The target is a cystatin domain-containing protein from Pseudomonadota, possibly a single domain of it: MKVFIVSAWCLVFSVFTQAHAGDPIPQTNWGGVFKVPVDKVDEVDQAARKWADWIKETHPLGSDDENNLASLSITRSLPQAGYVYYVIVEIYPTAAGLKNHQKIYQETSWKPEYSPTFSEFGSKVMRYLVSGSKQRRTVYHLVPSRDH

The starting design is a 72-residue minibinder: LPTLAEIEAMDIPELKATQAKLLDMIVEVRQALAAAGGDSEELTETLKEIYMALFSVTAELYKKKKAEEAAQ

Predicted structure:
Amino acid sequence: MKVFIVSAWCLVFSVFTQAHAGDPIPQTNWGGVFKVPVDKVDEVDQAARKWADWIKETHPLGSDDENNLASLSITRSLPQAGYVYYVIVEIYPTAAGLKNHQKIYQETSWKPEYSPTFSEFGSKVMRYLVSGSKQRRTVYHLVPSRDH
Amino acid sequence: LPTLAEIEAMDIPELKATQAKLLDMIVEVRQALAAAGGDSEELTETLKEIYMALFSVTAELYKKKKAEEAAQ
């Protein structure tokens, strides 16, 4: 049962990857995997939510313009041996979208409504970045919704 | 990478230029990580260091922009 569920998700991910097989993906890991101690989860959630809010409020979204962010996904695991794993994935249709993301960062990062977002993302999220060969990261679109 | 003392000594134009340079470095390291399938501890640590420097520069830029507004 558990193996079947994992296999089904791997097949879904593989099908989406094959749908883009003709084009190299410009950002195969435009985010990362973060290994977070369980007692730090609340502050990582808050910092990750601020990051997502900054993107929702400042970035044009969608895959139909080269300057857009196509999707943002932030997911977290259940606790495993004292850790929770976060996966953050940002997908851009082209390198121009990534350049526009960085332009938006330069234009907005000094503003008082966003300055805490970047200090907290650095100190509370980026510090847990791990390397890894998780080649089949699940990609989720950022849905404009009330995530709570 | 600039030290915290070097960042504190920069004026606003220098901070903005440093921001742009660090953002370009992030693109390069992210592309190298993508080519390695995300499987490089050295590039991962480099990326973390560049992001930490970027956010320190950003915090100093905010501080100096705020001080500039107060002087007006």

The site is largely helical. It includes the target's Q102, Y105 and Q106, a loop carrying W110, a helical stretch from S115 to R127, the segment from L129 to R136, and W30 on a separate loop. The binder meets it with its second and third helices and the loop between them.

Nothing here is measured: all structures are modelled, and every effect on binding is a computed judgment of the interface. Each variant is made from the best design so far, the incumbent, and compared with it. Changes are always in the binder.

## Position 4

What does L to Q at position 4 do? It is predicted to strengthen binding, and the variant becomes the incumbent. Neither side chain makes steady contact with the target from this spot in the first helix. A polar residue may suit the binder's own surface better, but the contacts do not explain the gain.

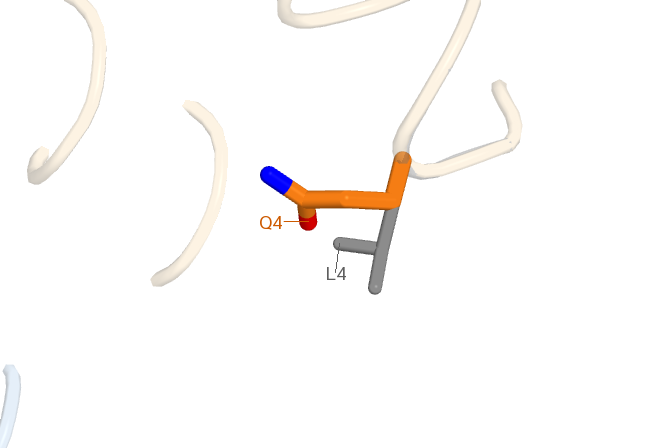
L to Q at position 4, with the old binder laid onto the new pose and no target residue close enough to draw; close-ups show old side chains in gray, new ones in orange and target residues in blue. Only one of the repeated predictions is pictured each time, with dashes for its possible hydrogen bonds; some don't hold up in repeat predictions, and the text doesn't count them.

## Positions 51 and 61

How does Y to N at position 51 fare together with L to I at position 61? The pair is predicted to weaken binding greatly. In the incumbent, these third-helix residues rest against the target's M126 and W110, respectively. The variant has no reliable modelled pose. Losing a ring or altering the leucine's shape could each matter, and their effects cannot be separated.

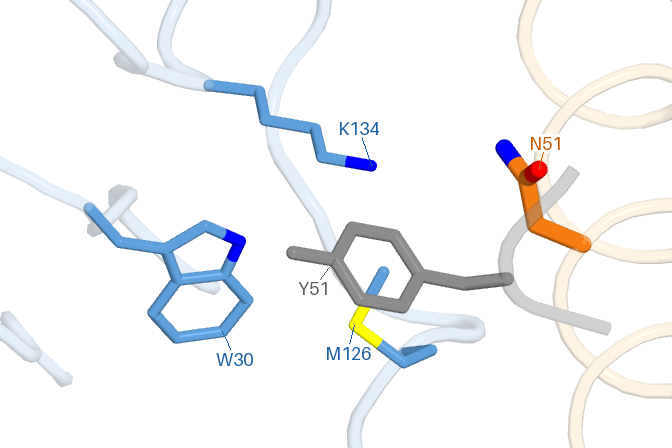
Y to N at position 51, with the target's W30, M126 and K134.

## Positions 16 and 44

What follows from K to L at position 16 plus T to Y at position 44? The calculation strongly disfavors them. The binder's K16 starts out with a backbone hydrogen bond to the target's Q106, while T44 nestles against the target's L129, V130 and S131. The variant cannot be placed with confidence. Tyrosine may be too bulky for that segment, though either change could be responsible.

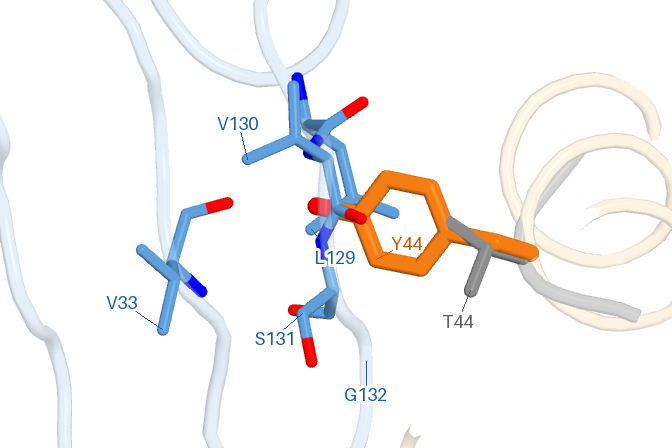
T to Y at position 44, laid onto the earlier design's pose, with the target's V33 and L129 to G132.

## Position 50

Does I to T at position 50 make a difference? It is expected to hurt, although neither residue steadily touches the target. A smaller, more polar side chain may give the third helix less support within the binder.

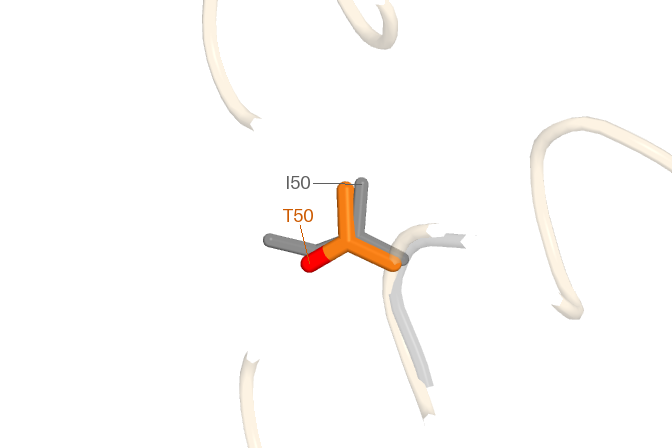
I to T at position 50, with no target residue close enough to draw.

## Position 19

What comes of Q to M at position 19? The change is predicted to boost binding and is carried forward. Glutamine, in the second helix, hydrogen-bonds to the target's S109; methionine instead lies against the target's Y105 and Q106. Elsewhere, the binder's Y62 loses touch with the target's K111. A flexible, nonpolar chain beside the tyrosine ring seems to be worth more than the polar bond it replaces.

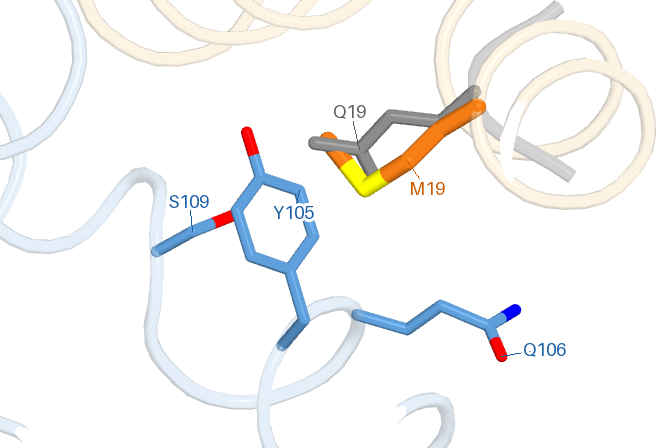
Q to M at position 19, with the target's Y105, Q106 and S109.

## Position 30

How is R to Q at position 30 judged? It is predicted to be harmful. Both side chains lean on the target's W30 from the second helix, and the binder's Y51 now reaches that tryptophan too. Arginine's flat, positively charged tip can interact favorably with an aromatic ring, which may be what neutral glutamine lacks.

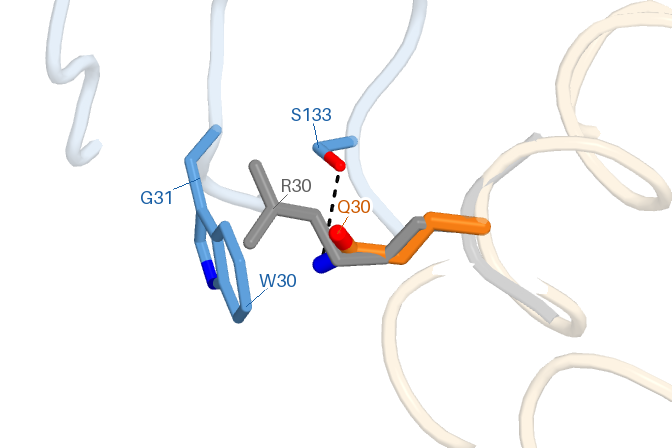
R to Q at position 30, with the old binder laid onto the new pose and the target's W30, G31 and S133.

## Position 33

What about L to E at position 33? Predicted binding falls sharply. Leucine has no steady target contact, glutamate only grazes the target's Q135, and the binder's T58 gains contact with the target's W110. These differences hardly explain the loss. Perhaps a charge here disturbs how the second helix sits against the rest of the binder.

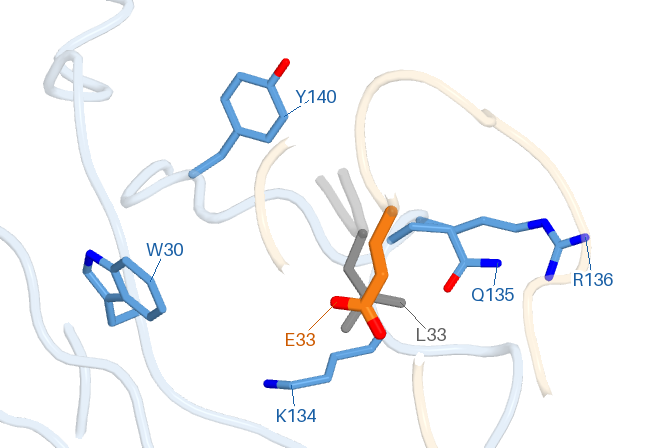
L to E at position 33, with the target's W30, K134, Q135, R136 and Y140.

## Position 54

Does L to I at position 54 matter? The change is expected to hurt badly. Leucine presses against the target's Y105 from the third helix, whereas isoleucine leaves no dependable pose. The two are equal in size, so shape is a likely cause: isoleucine branches next to the backbone and is less at home in a helix.

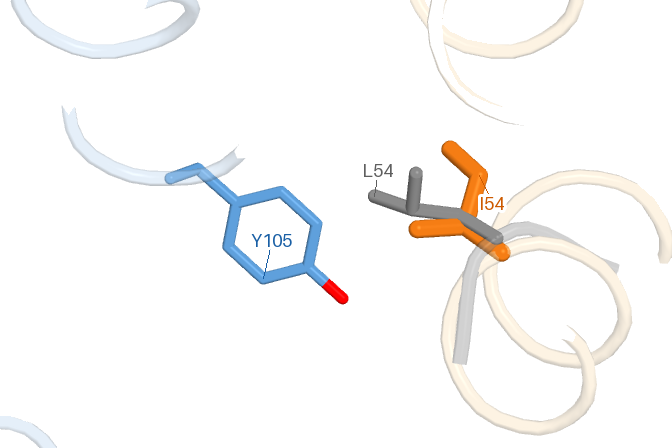
L to I at position 54, with the target's Y105.

## Positions 35 and 65

What happens with A to E at position 35 and K to H at position 65? The calculation favors the pair, and both changes join the incumbent. Position 35, in the second helix, has no steady target contact before or after. At position 65, histidine takes over lysine's contact with the target's W110, while the binder's D39 stops packing against the target's S133. Ring against ring is a plausible benefit, but neither change can take the credit alone.

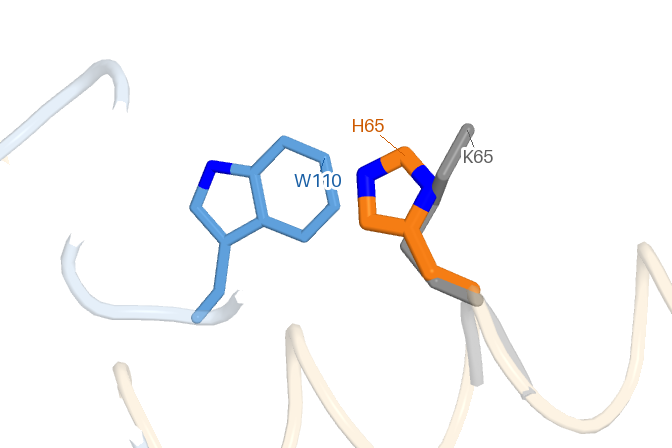
K to H at position 65, with the target's W110.

## Position 30 again

How does R to K at position 30 compare? It is predicted to diminish binding. In the current incumbent, arginine both rests on the target's W30 and hydrogen-bonds to the backbone of its G31. Lysine keeps only the first contact, and the binder's I26 loses its own hold on W30. Positive charge alone appears insufficient; arginine's reach and broad hydrogen-bonding tip probably count too.

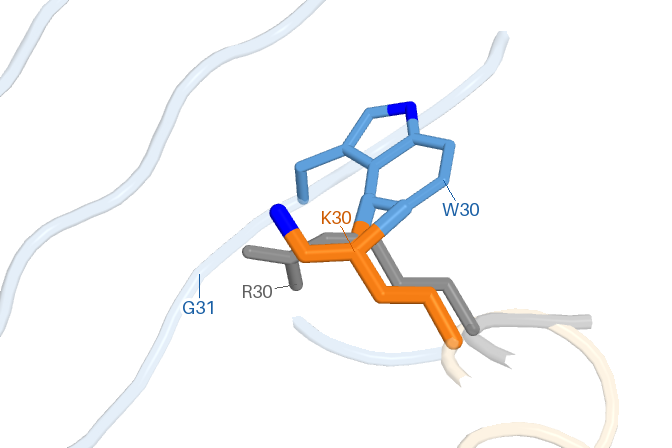
R to K at position 30, with the target's W30 and G31.

## Position 54 again

What is the effect of L to F at position 54? It is predicted to be very harmful. Leucine's fit against the target's Y105 gives way to a complex that cannot be modelled with confidence. Taken with the isoleucine result, this suggests a closely fitted space where being hydrophobic is not enough.

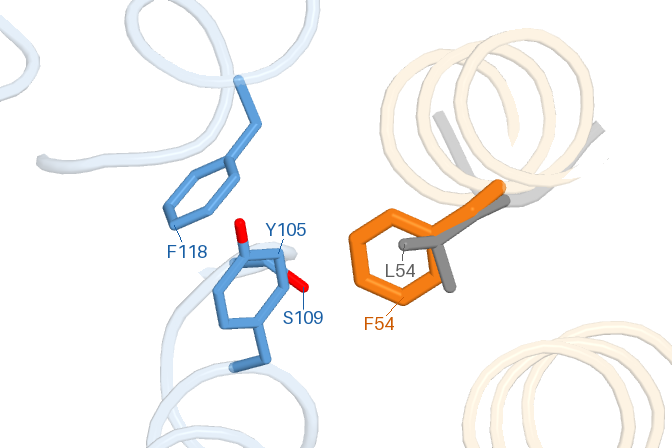
L to F at position 54, with the target's Y105, S109 and F118.

## Positions 23 and 30

Where do L to V at position 23 and R to L at position 30 lead? Together they are predicted to weaken binding severely. The incumbent's L23 lies across the target's Q102, Y105 and Q106, with a backbone hydrogen bond to Q102, and its R30 engages the target's W30 and G31. No trustworthy pose emerges for the variant. Valine has less reach and a leucine side chain cannot hydrogen-bond, so either could contribute.

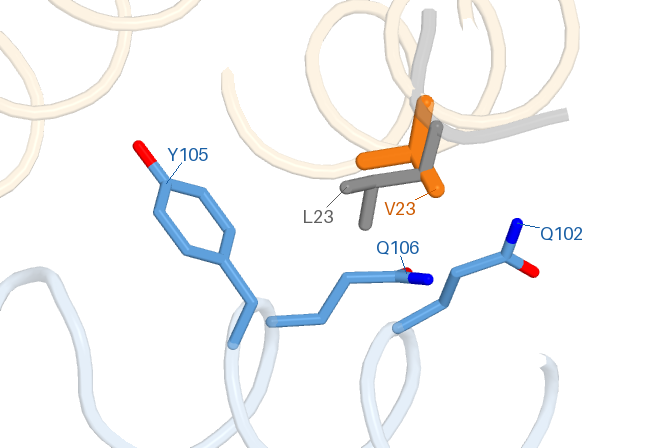
L to V at position 23, with the target's Q102, Y105 and Q106.

## Position 58

What does T to Y at position 58 bring? The calculation finds it heavily disfavored. From the third helix, threonine hydrogen-bonds to the target's Y105 and fits against that residue, S109 and W110. With tyrosine, the pose is uncertain. Both residues carry a hydroxyl, but tyrosine holds it far out on a ring that probably has no room here.

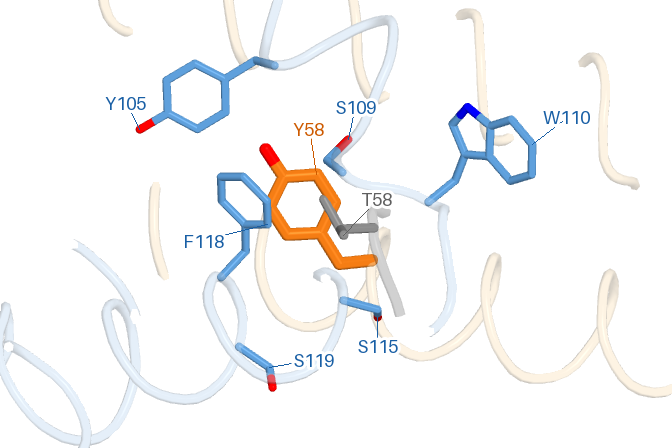
T to Y at position 58, with the target's Y105, S109, W110, S115, F118 and S119.

## Position 55

How does F to L at position 55 turn out? It is expected to hurt a great deal. Phenylalanine spans the target's Y105, F118, F121 and G122, while leucine reaches only F118. The binder's T44, M52 and T58 also lose packing against the target's V130, G122 and Y105, respectively, although K48 gains a hydrogen bond to the target's L129 backbone. The ring seems to fill an aromatic hollow and steady the third helix.

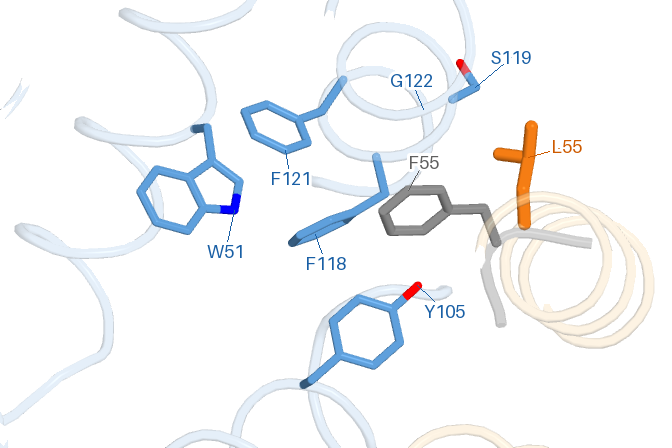
F to L at position 55, with the target's W51, Y105, F118, S119, F121 and G122.

## Position 11

What happens on changing D to N at position 11? It is predicted to be harmless but no real help, so the incumbent stays. This loop position has no steady target contact in either form, and its charge appears to matter little.

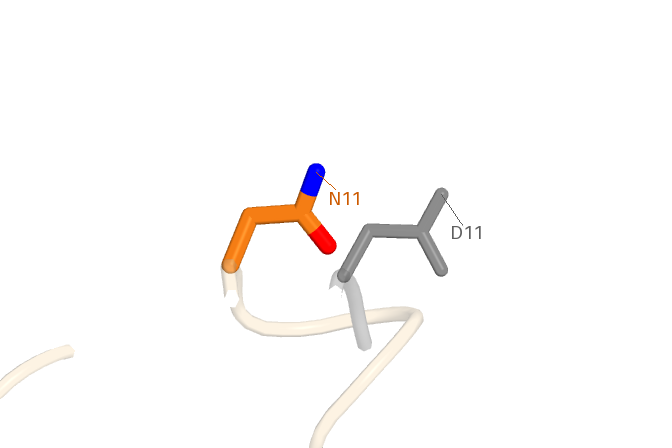
D to N at position 11, with no target residue close enough to draw.

## Positions 47 and 61

What results from L to N at position 47 with L to M at position 61? The combination is predicted to diminish binding greatly. L47 only brushes the target's L129, and asparagine brushes both L129 and W9. Methionine keeps the contact with the target's W110. The pose shifts: the binder's V27 leaves the target's W30, and K48 gains a hydrogen bond to the target's L129 backbone. A polar residue at 47 may unsettle the third helix, but methionine could share the blame.

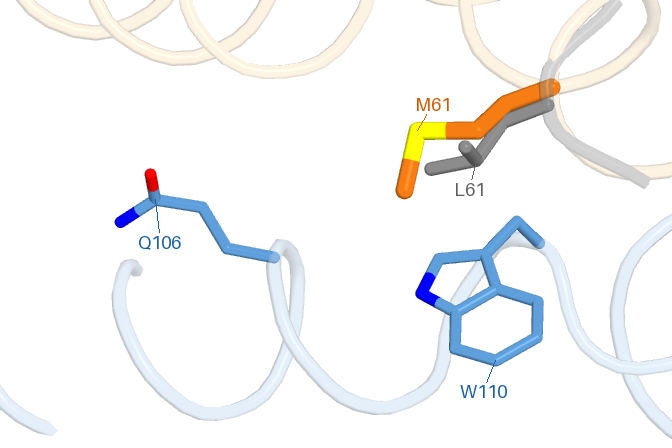
L to M at position 61, with the target's Q106 and W110.

## Position 30 once more

What does R to E at position 30 do? Predicted binding weakens dramatically. Arginine's packing on the target's W30 and bond to G31 are replaced by a hydrogen bond to W30 and contacts with the target's Q135 and R136. The binder shifts, and its E41, T44 and L47 find new partners in the target's S131, G132 and K134. Meanwhile its I26 and V27 leave W30, and D39 loses a hydrogen bond to the target's S133 backbone. The new contacts apparently cannot make up for the hold around the tryptophan.

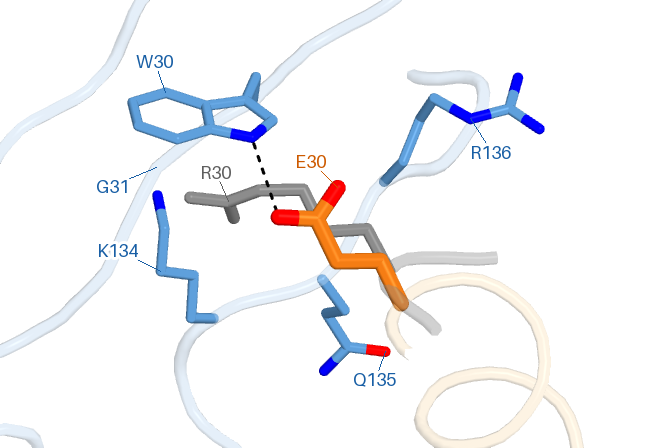
R to E at position 30, with the target's W30, G31, K134, Q135 and R136.

## Position 61

How does L to F at position 61 perform? The change is strongly disfavored by the calculation. Both residues lie against the target's W110. The binder's Y62 regains contact with the target's K111, while D39 loses its bond to the target's S133 backbone. The larger ring may nudge the binder out of alignment, though the contacts leave the size of the loss unexplained.

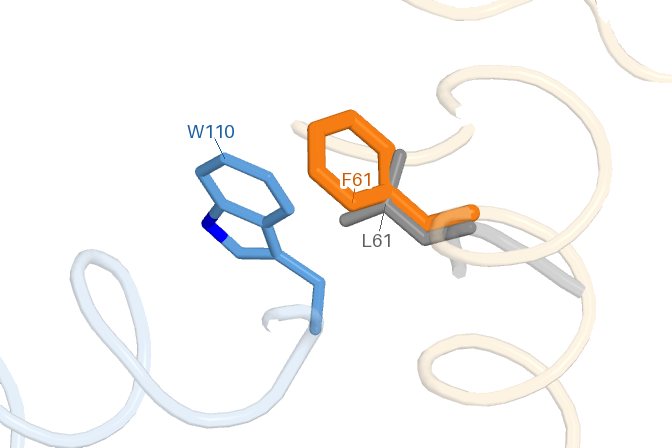
L to F at position 61, with the target's W110.

## Position 48

What is the verdict on K to Q at position 48? It is predicted to weaken binding. From the third helix, lysine hydrogen-bonds to the target's R127 backbone and lies along R127 and L129. Glutamine bonds to the backbone of the target's M126 instead and keeps only the L129 packing. The binder's V27, R30 and D39 also lose links to the target's W30, G31 and S133, respectively. Lysine's length and charge may help hold this end of the interface in register.

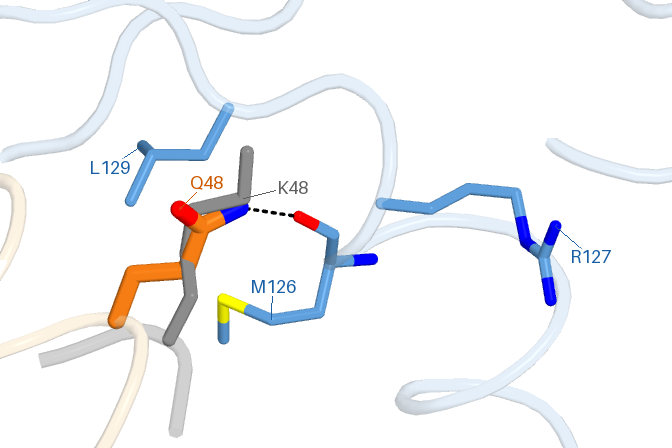
K to Q at position 48, with the target's M126, R127 and L129.

## What this target wants

The best design carries L to Q at position 4, Q to M at 19, A to E at 35 and K to H at 65. It is predicted to bind far better than the start, with a confidently modelled interface: LPTQAEIEAMDIPELKATMAKLLDMIVEVRQALAEAGGDSEELTETLKEIYMALFSVTAELYKKHKAEEAAQ

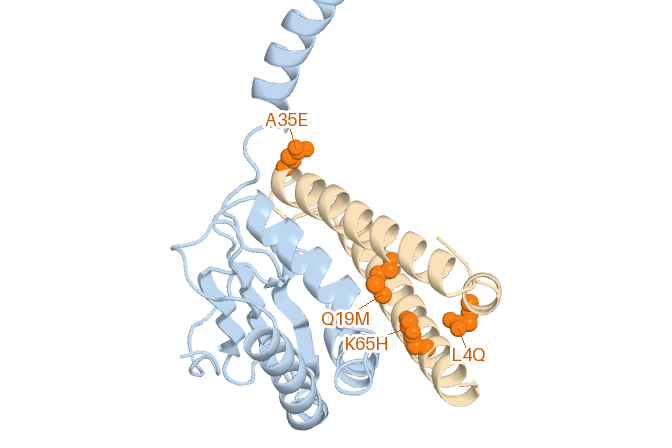
The whole final complex, with the target in pale blue, the binder in pale orange and side chains that differ from the start as orange spheres.

The predictions favor a close, mostly nonpolar fit around the target's Y105 and neighboring phenylalanines. On the binder, that means an aromatic ring at 55, leucine at 54, a small hydroxyl-bearing residue at 58 and methionine at 19. L23 adds to this patch, though it is never changed alone.

At one end, the binder's L61, Y62 and H65 gather around the target's W110. Leucine is preferred to phenylalanine at 61, and histidine at 65 is favored only as part of a pair. At the other end, the binder's I26, V27 and R30 cover the target's W30, with arginine preferred to glutamine, lysine and glutamate. Lysine at 48 is favored for reaching the target's R127 backbone. The binder's G38, D39, T44, Y51 and M52 complete the modelled interface, including a salt bridge from D39 to the target's R136, but their individual worth is untested.

The calculations argue against extra bulk at 54, 58 or 61, a smaller side chain at 55, and polar replacements for L33 or I50, even though those two make no steady contact with the target.